# Interface edits in a minibinder against phosphopantetheine adenylyltransferase

The target is phosphopantetheine adenylyltransferase from *Stenotrophomonas maltophilia*.

Target sequence: MTVANRRIAVYPGTFDPITNGHIDLVSRAAPLFEKVVVGVAQSPSKGPALPLEQRVQLARGALGHHGNVEVIGFDTLLAHFVRSVQGGVLLRGLRAVSDFEYEFQMASMNRHLIPEVETLFLTPAEQHSFISSSLVREIARLGGDVSGFVPAAVLEALRKVREAKAAQS

Starting binder sequence: HIPSPEERALMAIWDELMEEFMELYDPVMYQYDDGEPVDPEVYEEMMRVFREVVRIEDMIDEVRRQ

The predicted pose of the binder on its target:
Amino acid sequence: MTVANRRIAVYPGTFDPITNGHIDLVSRAAPLFEKVVVGVAQSPSKGPALPLEQRVQLARGALGHHGNVEVIGFDTLLAHFVRSVQGGVLLRGLRAVSDFEYEFQMASMNRHLIPEVETLFLTPAEQHSFISSSLVREIARLGGDVSGFVPAAVLEALRKVREAKAAQS
Amino acid sequence: HIPSPEERALMAIWDELMEEFMELYDPVMYQYDDGEPVDPEVYEEMMRVFREVVRIEDMIDEVRRQ
Repeated sequence: MTVANRRIAVYPGTFDPITNGHIDLVSRAAPLFEKVVVGVAQSPSKGPALPLEQRVQLARGALGHHGNVEVIGFDTLLAHFVRSVQGGVLLRGLRAVSDFEYEFQMASMNRHLIPEVETLFLTPAEQHSFISSSLVREIARLGGDVSGFVPAAVLEALRKVREAKAAQS
Repeated sequence: HIPSPEERALMAIWDELMEEFMELYDPVMYQYDDGEPVDPEVYEEMMRVFREVVRIEDMIDEVRRQ
């Protein structure tokens, strides 16, 4: 029923938190499409470190200078979300050569899930290739400095999570 | 073309399997993208359901060829 538009790319994830790697990928994707939808998933199965609304606001703050980037929180299945925004391309980051076989399998399965949508891979700049949300959370949990990996607003949000958990002890 | 009762039954099974597959696929993809280890039991169940989707699609194609 919904018409897939190949000029609309969807970049889904939990963004818990958004990192400089995510920001780099969006900056490289934005000139290629009429619109990039950054889909922030609720992802209840994992119990995210930051609430959905906060993750959406942090992503909007980091990406708002792009005139064609929209950040949307969602709690539906990815396939339904992609259709709801008329996405024709699903963006994925390819961080390492060792990930290629996994990403190929996932793209093949996507042909069955949403046959009208193409999966496009972008590689991050080399200095960002190792950054993941889980790495950022782990370093921050241990009291390490993540200022080189995330925007300042994300740093502050992670500091508050750590303080809240310490107060609960 | 009006699908036969057999084709309609297979399509209903396909619909159920696809919904189950979508529910397994999303957390696997999010774990991977986030940099977390993918739960191997969830990954294997996703792959099992996907193989069933493909099997049902082949059966639908066979029925349509008759």

All the structures and effects described here are predictions from a model, and none has been checked by experiment.

## F21R and D33N

The first mutant, with binder edits F21R and D33N, is predicted to weaken binding greatly. It has no reliable docked structure, so we can only reason from what is removed. On the binder's first helix, F21 rests against the target's M109 and L113, and D33 forms a salt bridge with the target's R92. Putting a charge on that greasy patch and neutralizing the aspartate could each be costly.

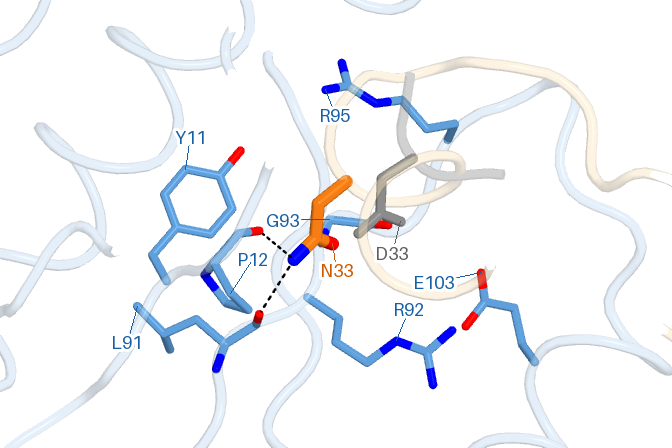
D33N near target R92, R95 and E103, with the old side chain in gray, the new one in orange and target residues in blue. Here and below, any dashes link polar atoms that lie close in one sampled model; only those that persist from model to model count as bonds in the text.

## Y32D and D34Q

Together, Y32D and D34Q are predicted to weaken binding. Near the end of the first helix, Y32 lies against target D99, Y102 and E103, while D34 engages target S134 and R137. The mutant sits differently: D32 pairs with target K46, and Q34 only grazes the surface. An aspartate is probably unwelcome between the target's acidic D99 and E103.

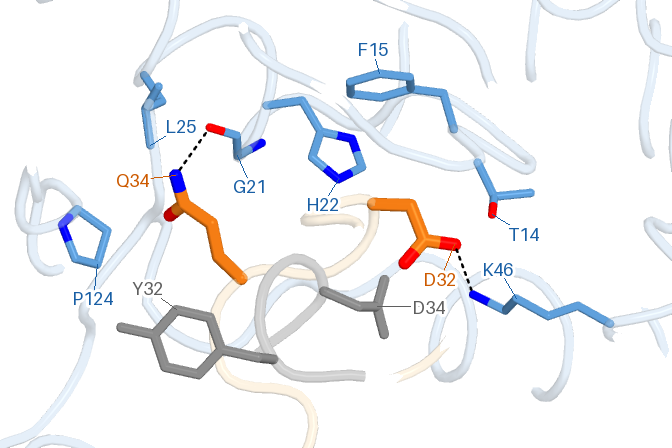
Y32D and D34Q near target T14, H22 and K46, with the old binder superimposed on the new pose.

## Y30H and Y32F

Weaker binding is predicted for Y30H with Y32F. Y30 covers target G13, T14 and A41; histidine keeps only T14 of these, adding a backbone hydrogen bond to target K46. F32 retains the tyrosine's neighbors but has no hydroxyl to offer target D99. Either the reduced coverage or the missing polar group could matter.

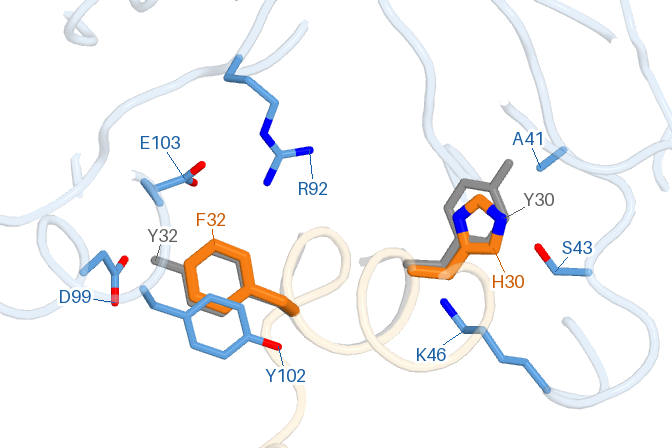
Y30H and Y32F with target A41, K46, D99, Y102 and E103.

## Y25M and D26V

The pair Y25M and D26V is predicted to weaken binding severely, and the model cannot place the mutant with confidence. In the middle of the first helix, Y25 nestles among target M106, N110 and L113 and hydrogen-bonds to N110. D26 hydrogen-bonds to the backbone of target L78. Methionine and valine are poor substitutes for such polar groups, which may explain the loss.

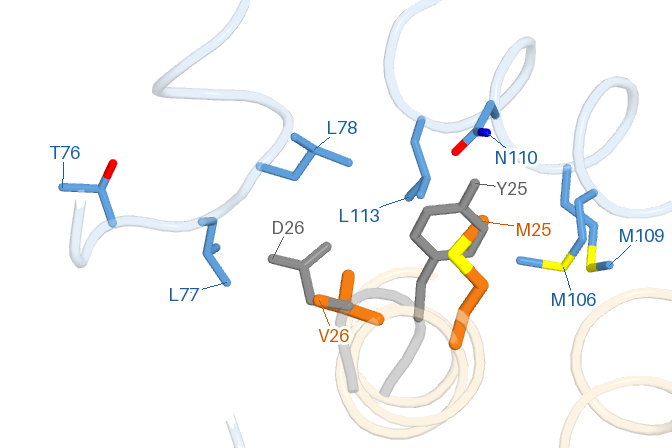
Y25M and D26V with target L78, M106, N110 and L113.

## D26V and F50K

Combining D26V with F50K gives much weaker predicted binding, with no trustworthy pose. Valine again cannot supply the side-chain bond to target L78. On the second helix, lysine replaces a ring that lies against target M109 and H112, where a charge is likely a poor fit.

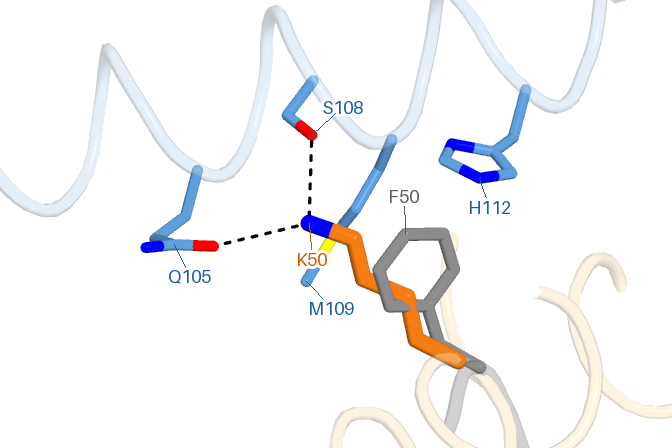
F50K beside target Q105, S108, M109 and H112.

## E19Q and D34Q

This mutant, E19Q with D34Q, is predicted to weaken binding. E19, on the first helix, only brushes target L77 and H80, and Q19 has no lasting contact. Q34 preserves the backbone bonds to target S134 but turns the salt bridge with target R137 into a hydrogen bond. Elsewhere, binder F21 and M22 both come away from target L113, and that loosening may matter more than the lost charge.

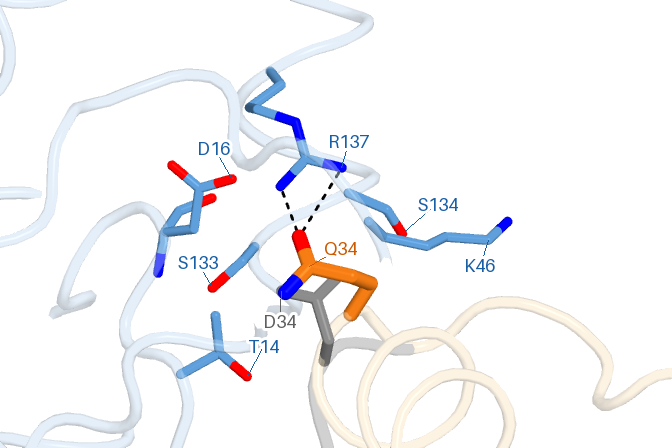
D34Q with target S133, S134 and R137.

## M18I and Y32H

Together, M18I and Y32H are predicted to strengthen binding, and this mutant replaces the start as the best design so far. I18, on the first helix, touches target L113 just as methionine does. H32 stays against target D99 and Y102 and keeps its backbone bond to target R95, but its side-chain hydrogen bond moves from D99 to target E103.

A compact ring that can donate a hydrogen bond plausibly suits this acidic patch, although its effect cannot be separated from that of M18I. Binder M46 also gains contact with target M106, while binder Y25 loses its bond to target N110.

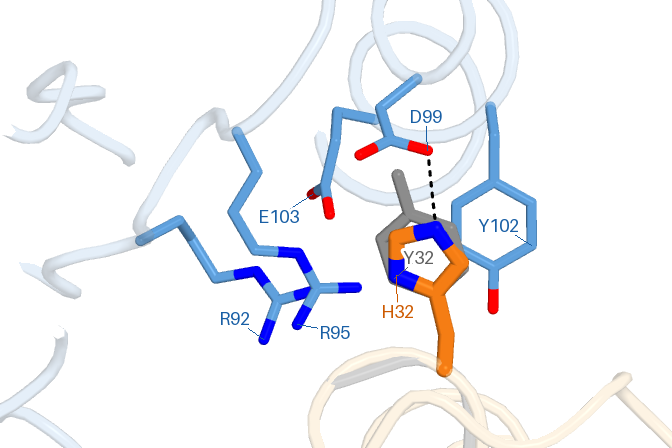
Y32H among target R95, D99, Y102 and E103.

## D33G and D34L

Predicted binding weakens sharply with D33G and D34L, and no dependable complex emerges. The edits remove the carboxylates that pair with target R92 and R137, respectively. Glycine may also fray the end of the helix, and leucine brings a greasy side chain into polar surroundings.

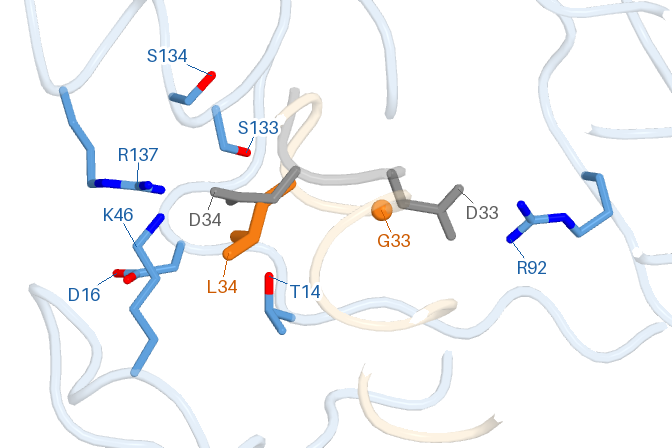
D33G and D34L, overlaid on the earlier design's pose, near target R92, S134 and R137.

## M29F and D34S

The pair M29F and D34S is predicted to strengthen binding, so both edits join the best design so far. On the first helix, M29 contacts target L78 and R92; phenylalanine keeps these and reaches target P12, suggesting that the ring fills the space better. S34 gives up the salt bridge to target R137 but retains the backbone bonds to target S134, so a charge at 34 appears dispensable here. Binder Y25 also recovers its bond to target N110 and touches target M109.

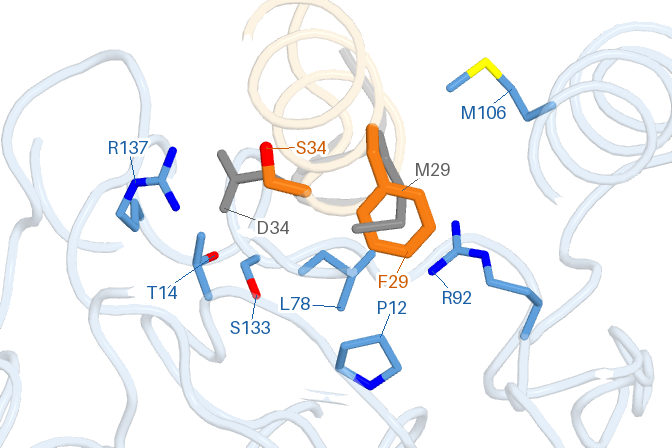
M29F and D34S with target P12, L78, R92 and R137.

## Y30F and E57L

Y30F with E57L is predicted to weaken binding substantially. F30 keeps the tyrosine's contacts and adds target P12, P44 and L78, so its contacts offer no obvious explanation. On the second helix, E57 hydrogen-bonds to target H112, which leucine hardly reaches. That lost bond is a reasonable suspect, though a role for the Y30 hydroxyl cannot be excluded.

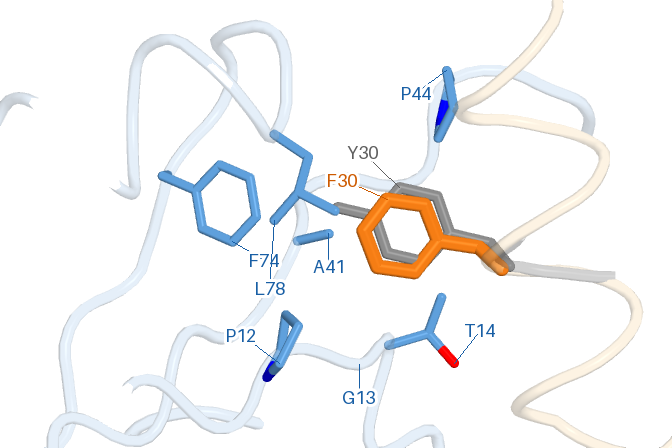
Y30F among target P12, G13, T14, A41, P44 and L78.

## F21S and D26I

Much weaker binding is predicted for F21S with D26I. Serine only skims target M109 and L113, which the ring covers. I26 leans on target L77 but loses the aspartate's contact and hydrogen bond with target L78. Every mutant replacing D26 with a hydrophobic residue fares very poorly, which points to that bond, although each also carries another edit.

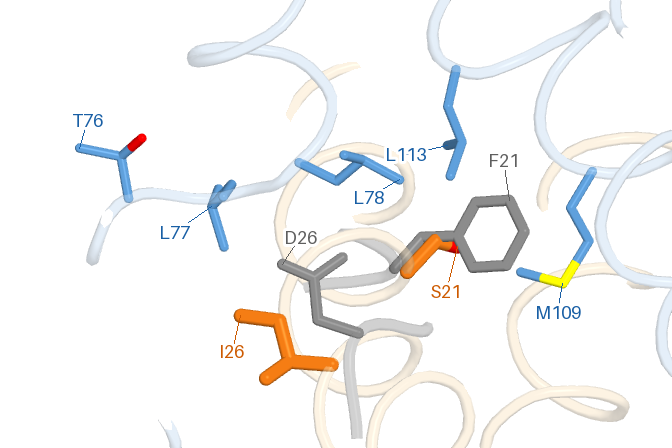
F21S and D26I with target L77, L78, M109 and L113.

## Q31S and V53F

Introducing Q31S and V53F is predicted to weaken binding. Position 31, on the first helix, has no persistent target contact either way. On the second helix, F53 reaches target H112, which valine does not. Meanwhile binder Y25 loses its contact with target M109 and a hydrogen bond to the backbone of target M106. The gain at the edge may not repay a disturbance in the center.

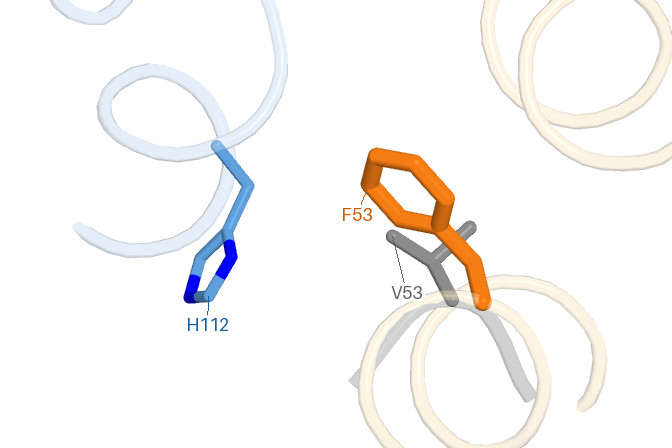
V53F beside target H112.

## S34P and E57D

With S34P and E57D, binding is predicted to weaken drastically, and the binder's placement becomes uncertain. S34 holds target S134 through its backbone; proline lacks an amide hydrogen and restricts backbone geometry, so it could disrupt that arrangement. Aspartate at 57 keeps the charge but may be too short to reach target H112.

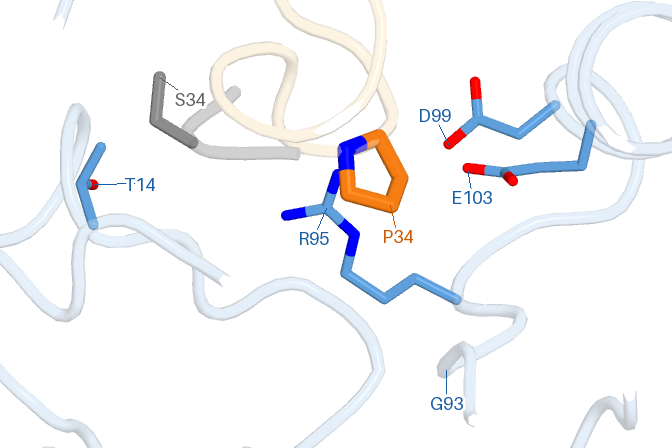
S34P, overlaid on the earlier design's pose, near target T14, R95, D99 and E103.

## F21L and V42A

Stronger binding is predicted for F21L with V42A, and both edits carry forward into the best design so far. L21 keeps contact with target L113 but leaves target M109. Position 42, on the second helix, has no steady partner on the target before or after. Binder F29 gains target M106, while binder Y25 and Y43 lose hydrogen bonds to the target's M106 backbone and Q105, respectively. A smaller residue at 21 may let the helix settle differently, but the contacts do not clearly explain the gain.

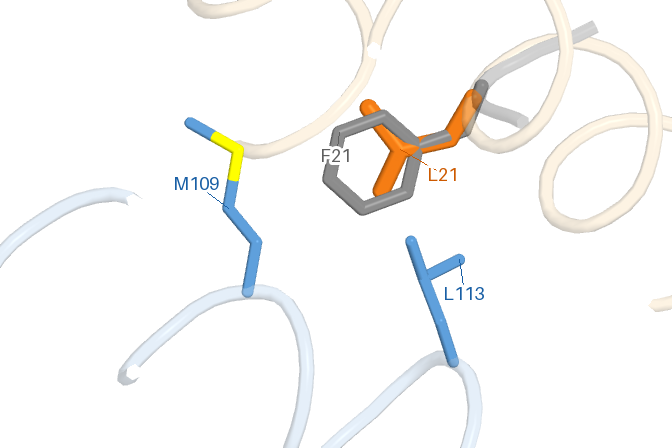
F21L beside target M109 and L113.

## L21N and M47H

L21N and M47H leave predicted binding essentially unchanged, and neither is kept. N21 still touches target L113. On the second helix, H47 retains the methionine's contact with target M109 but not with target Q105, and binder E19 gains a hydrogen bond to target H80. Both positions seem to tolerate a neutral polar residue, unless opposing effects cancel.

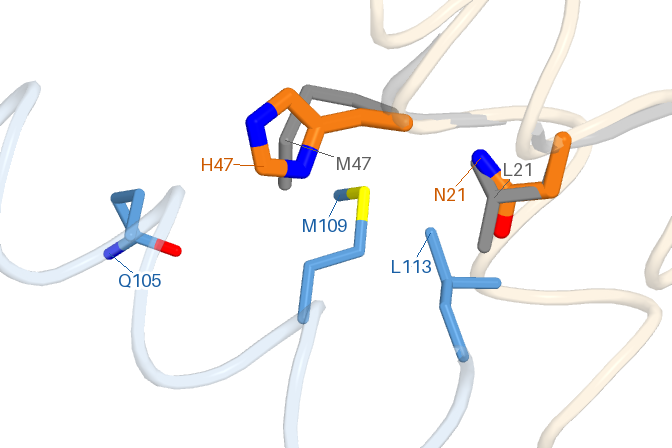
L21N and M47H with target Q105, M109 and L113.

## L21F and F29M

Restoring two starting residues, L21F and F29M, is predicted to weaken binding. F21 regains target M109, whereas M29 holds target R92 and M106 but loses the ring's contacts with target P12 and L78. This fits a preference for phenylalanine at 29, though the larger residue at 21 may contribute.

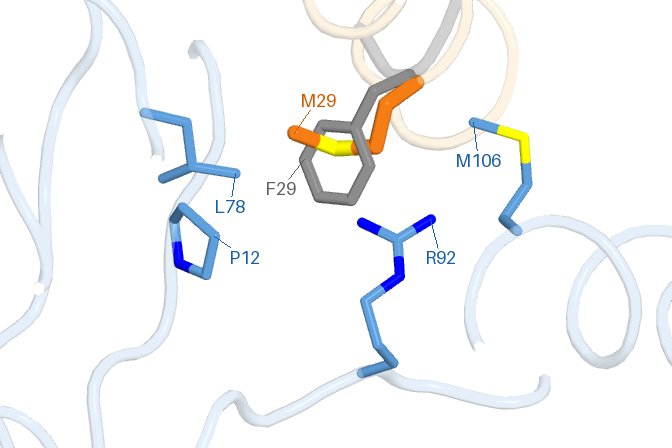
F29M among target P12, L78, R92 and M106.

## L21F and E57Q

Pairing L21F with E57Q also weakens predicted binding. F21 again picks up target M109, while Q57 no longer holds target H112. Glutamine matches glutamate in length, so the charge may be what sustains that hydrogen bond. Because L21F is shared with the previous mutant, it could also account for the decline in both.

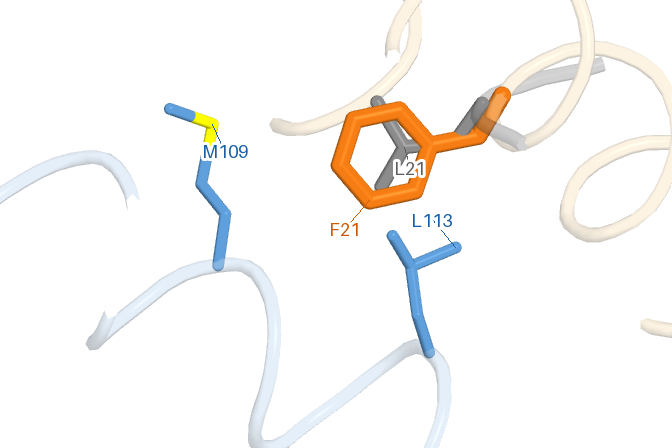
L21F beside target M109 and L113.

## F29R and E36D

The mutant carrying F29R and E36D is predicted to weaken binding. R29 still lies along target L78, R92 and M106, but it loses target P12 and brings a positive charge close to R92. In the loop between the helices, D36 keeps the salt bridge to target R137 and adds a hydrogen bond to target S134. Repulsion and poorer filling at 29 therefore seem the likelier cause.

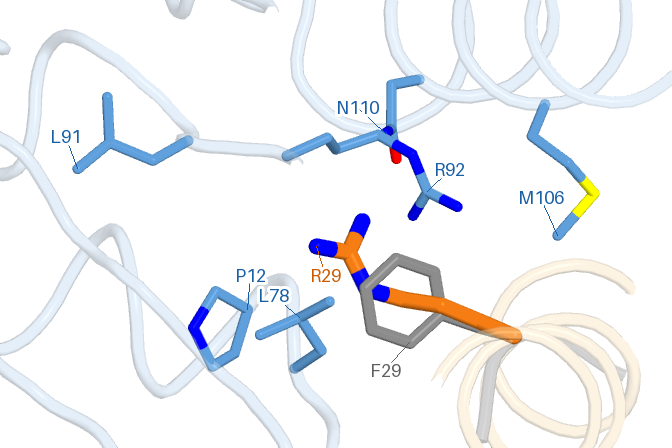
F29R among target P12, L78, R92 and M106.

## M18I, F21L, M29F, Y32H, D34S and V42A together

The best design overall carries these six edits. It is predicted to bind far more strongly than the start, and its interface is modelled with confidence.

Final binder sequence: HIPSPEERALMAIWDELIEELMELYDPVFYQHDSGEPVDPEAYEEMMRVFREVVRIEDMIDEVRRQ

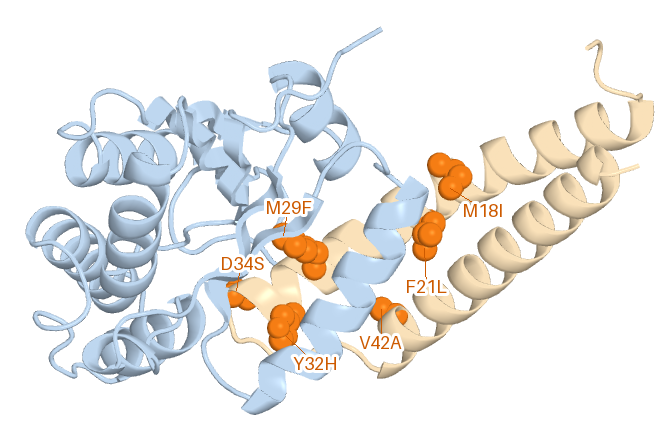
The whole final complex, with the target in pale blue, the binder in pale orange and the side chains that differ from the start as orange spheres.

## What this target wants from a binder

The edits come in pairs, so preferences at single positions are inferences. The predictions favor a first helix that lays I18, L21, M22 and Y25 around target L113, with Y25 also hydrogen-bonding to target N110. Position 21 does well with a medium-sized side chain, leucine or even asparagine. Further along, they favor aspartate at 26 for the backbone of target L78, phenylalanine at 29 between target P12, L78, R92 and M106, and tyrosine at 30 over target G13, T14 and A41.

At the end of that helix the preferred chemistry turns polar: histidine at 32 beside target D99 and E103, aspartate at 33 for target R92, and a small serine at 34 whose backbone meets target S134. The loop's E36 pairs with target R137. On the second helix, Y43 meets target Y102, and M46, M47 and F50 surround target M109, while glutamate is favored at 57 for target H112.

The predictions argue against positive charges at binder positions 21, 29 and 50, an acid at 32, hydrophobic replacements for D26, and loss of the D33 carboxylate. They also disfavor proline, leucine or glutamine at 34, and shortening or neutralizing E57.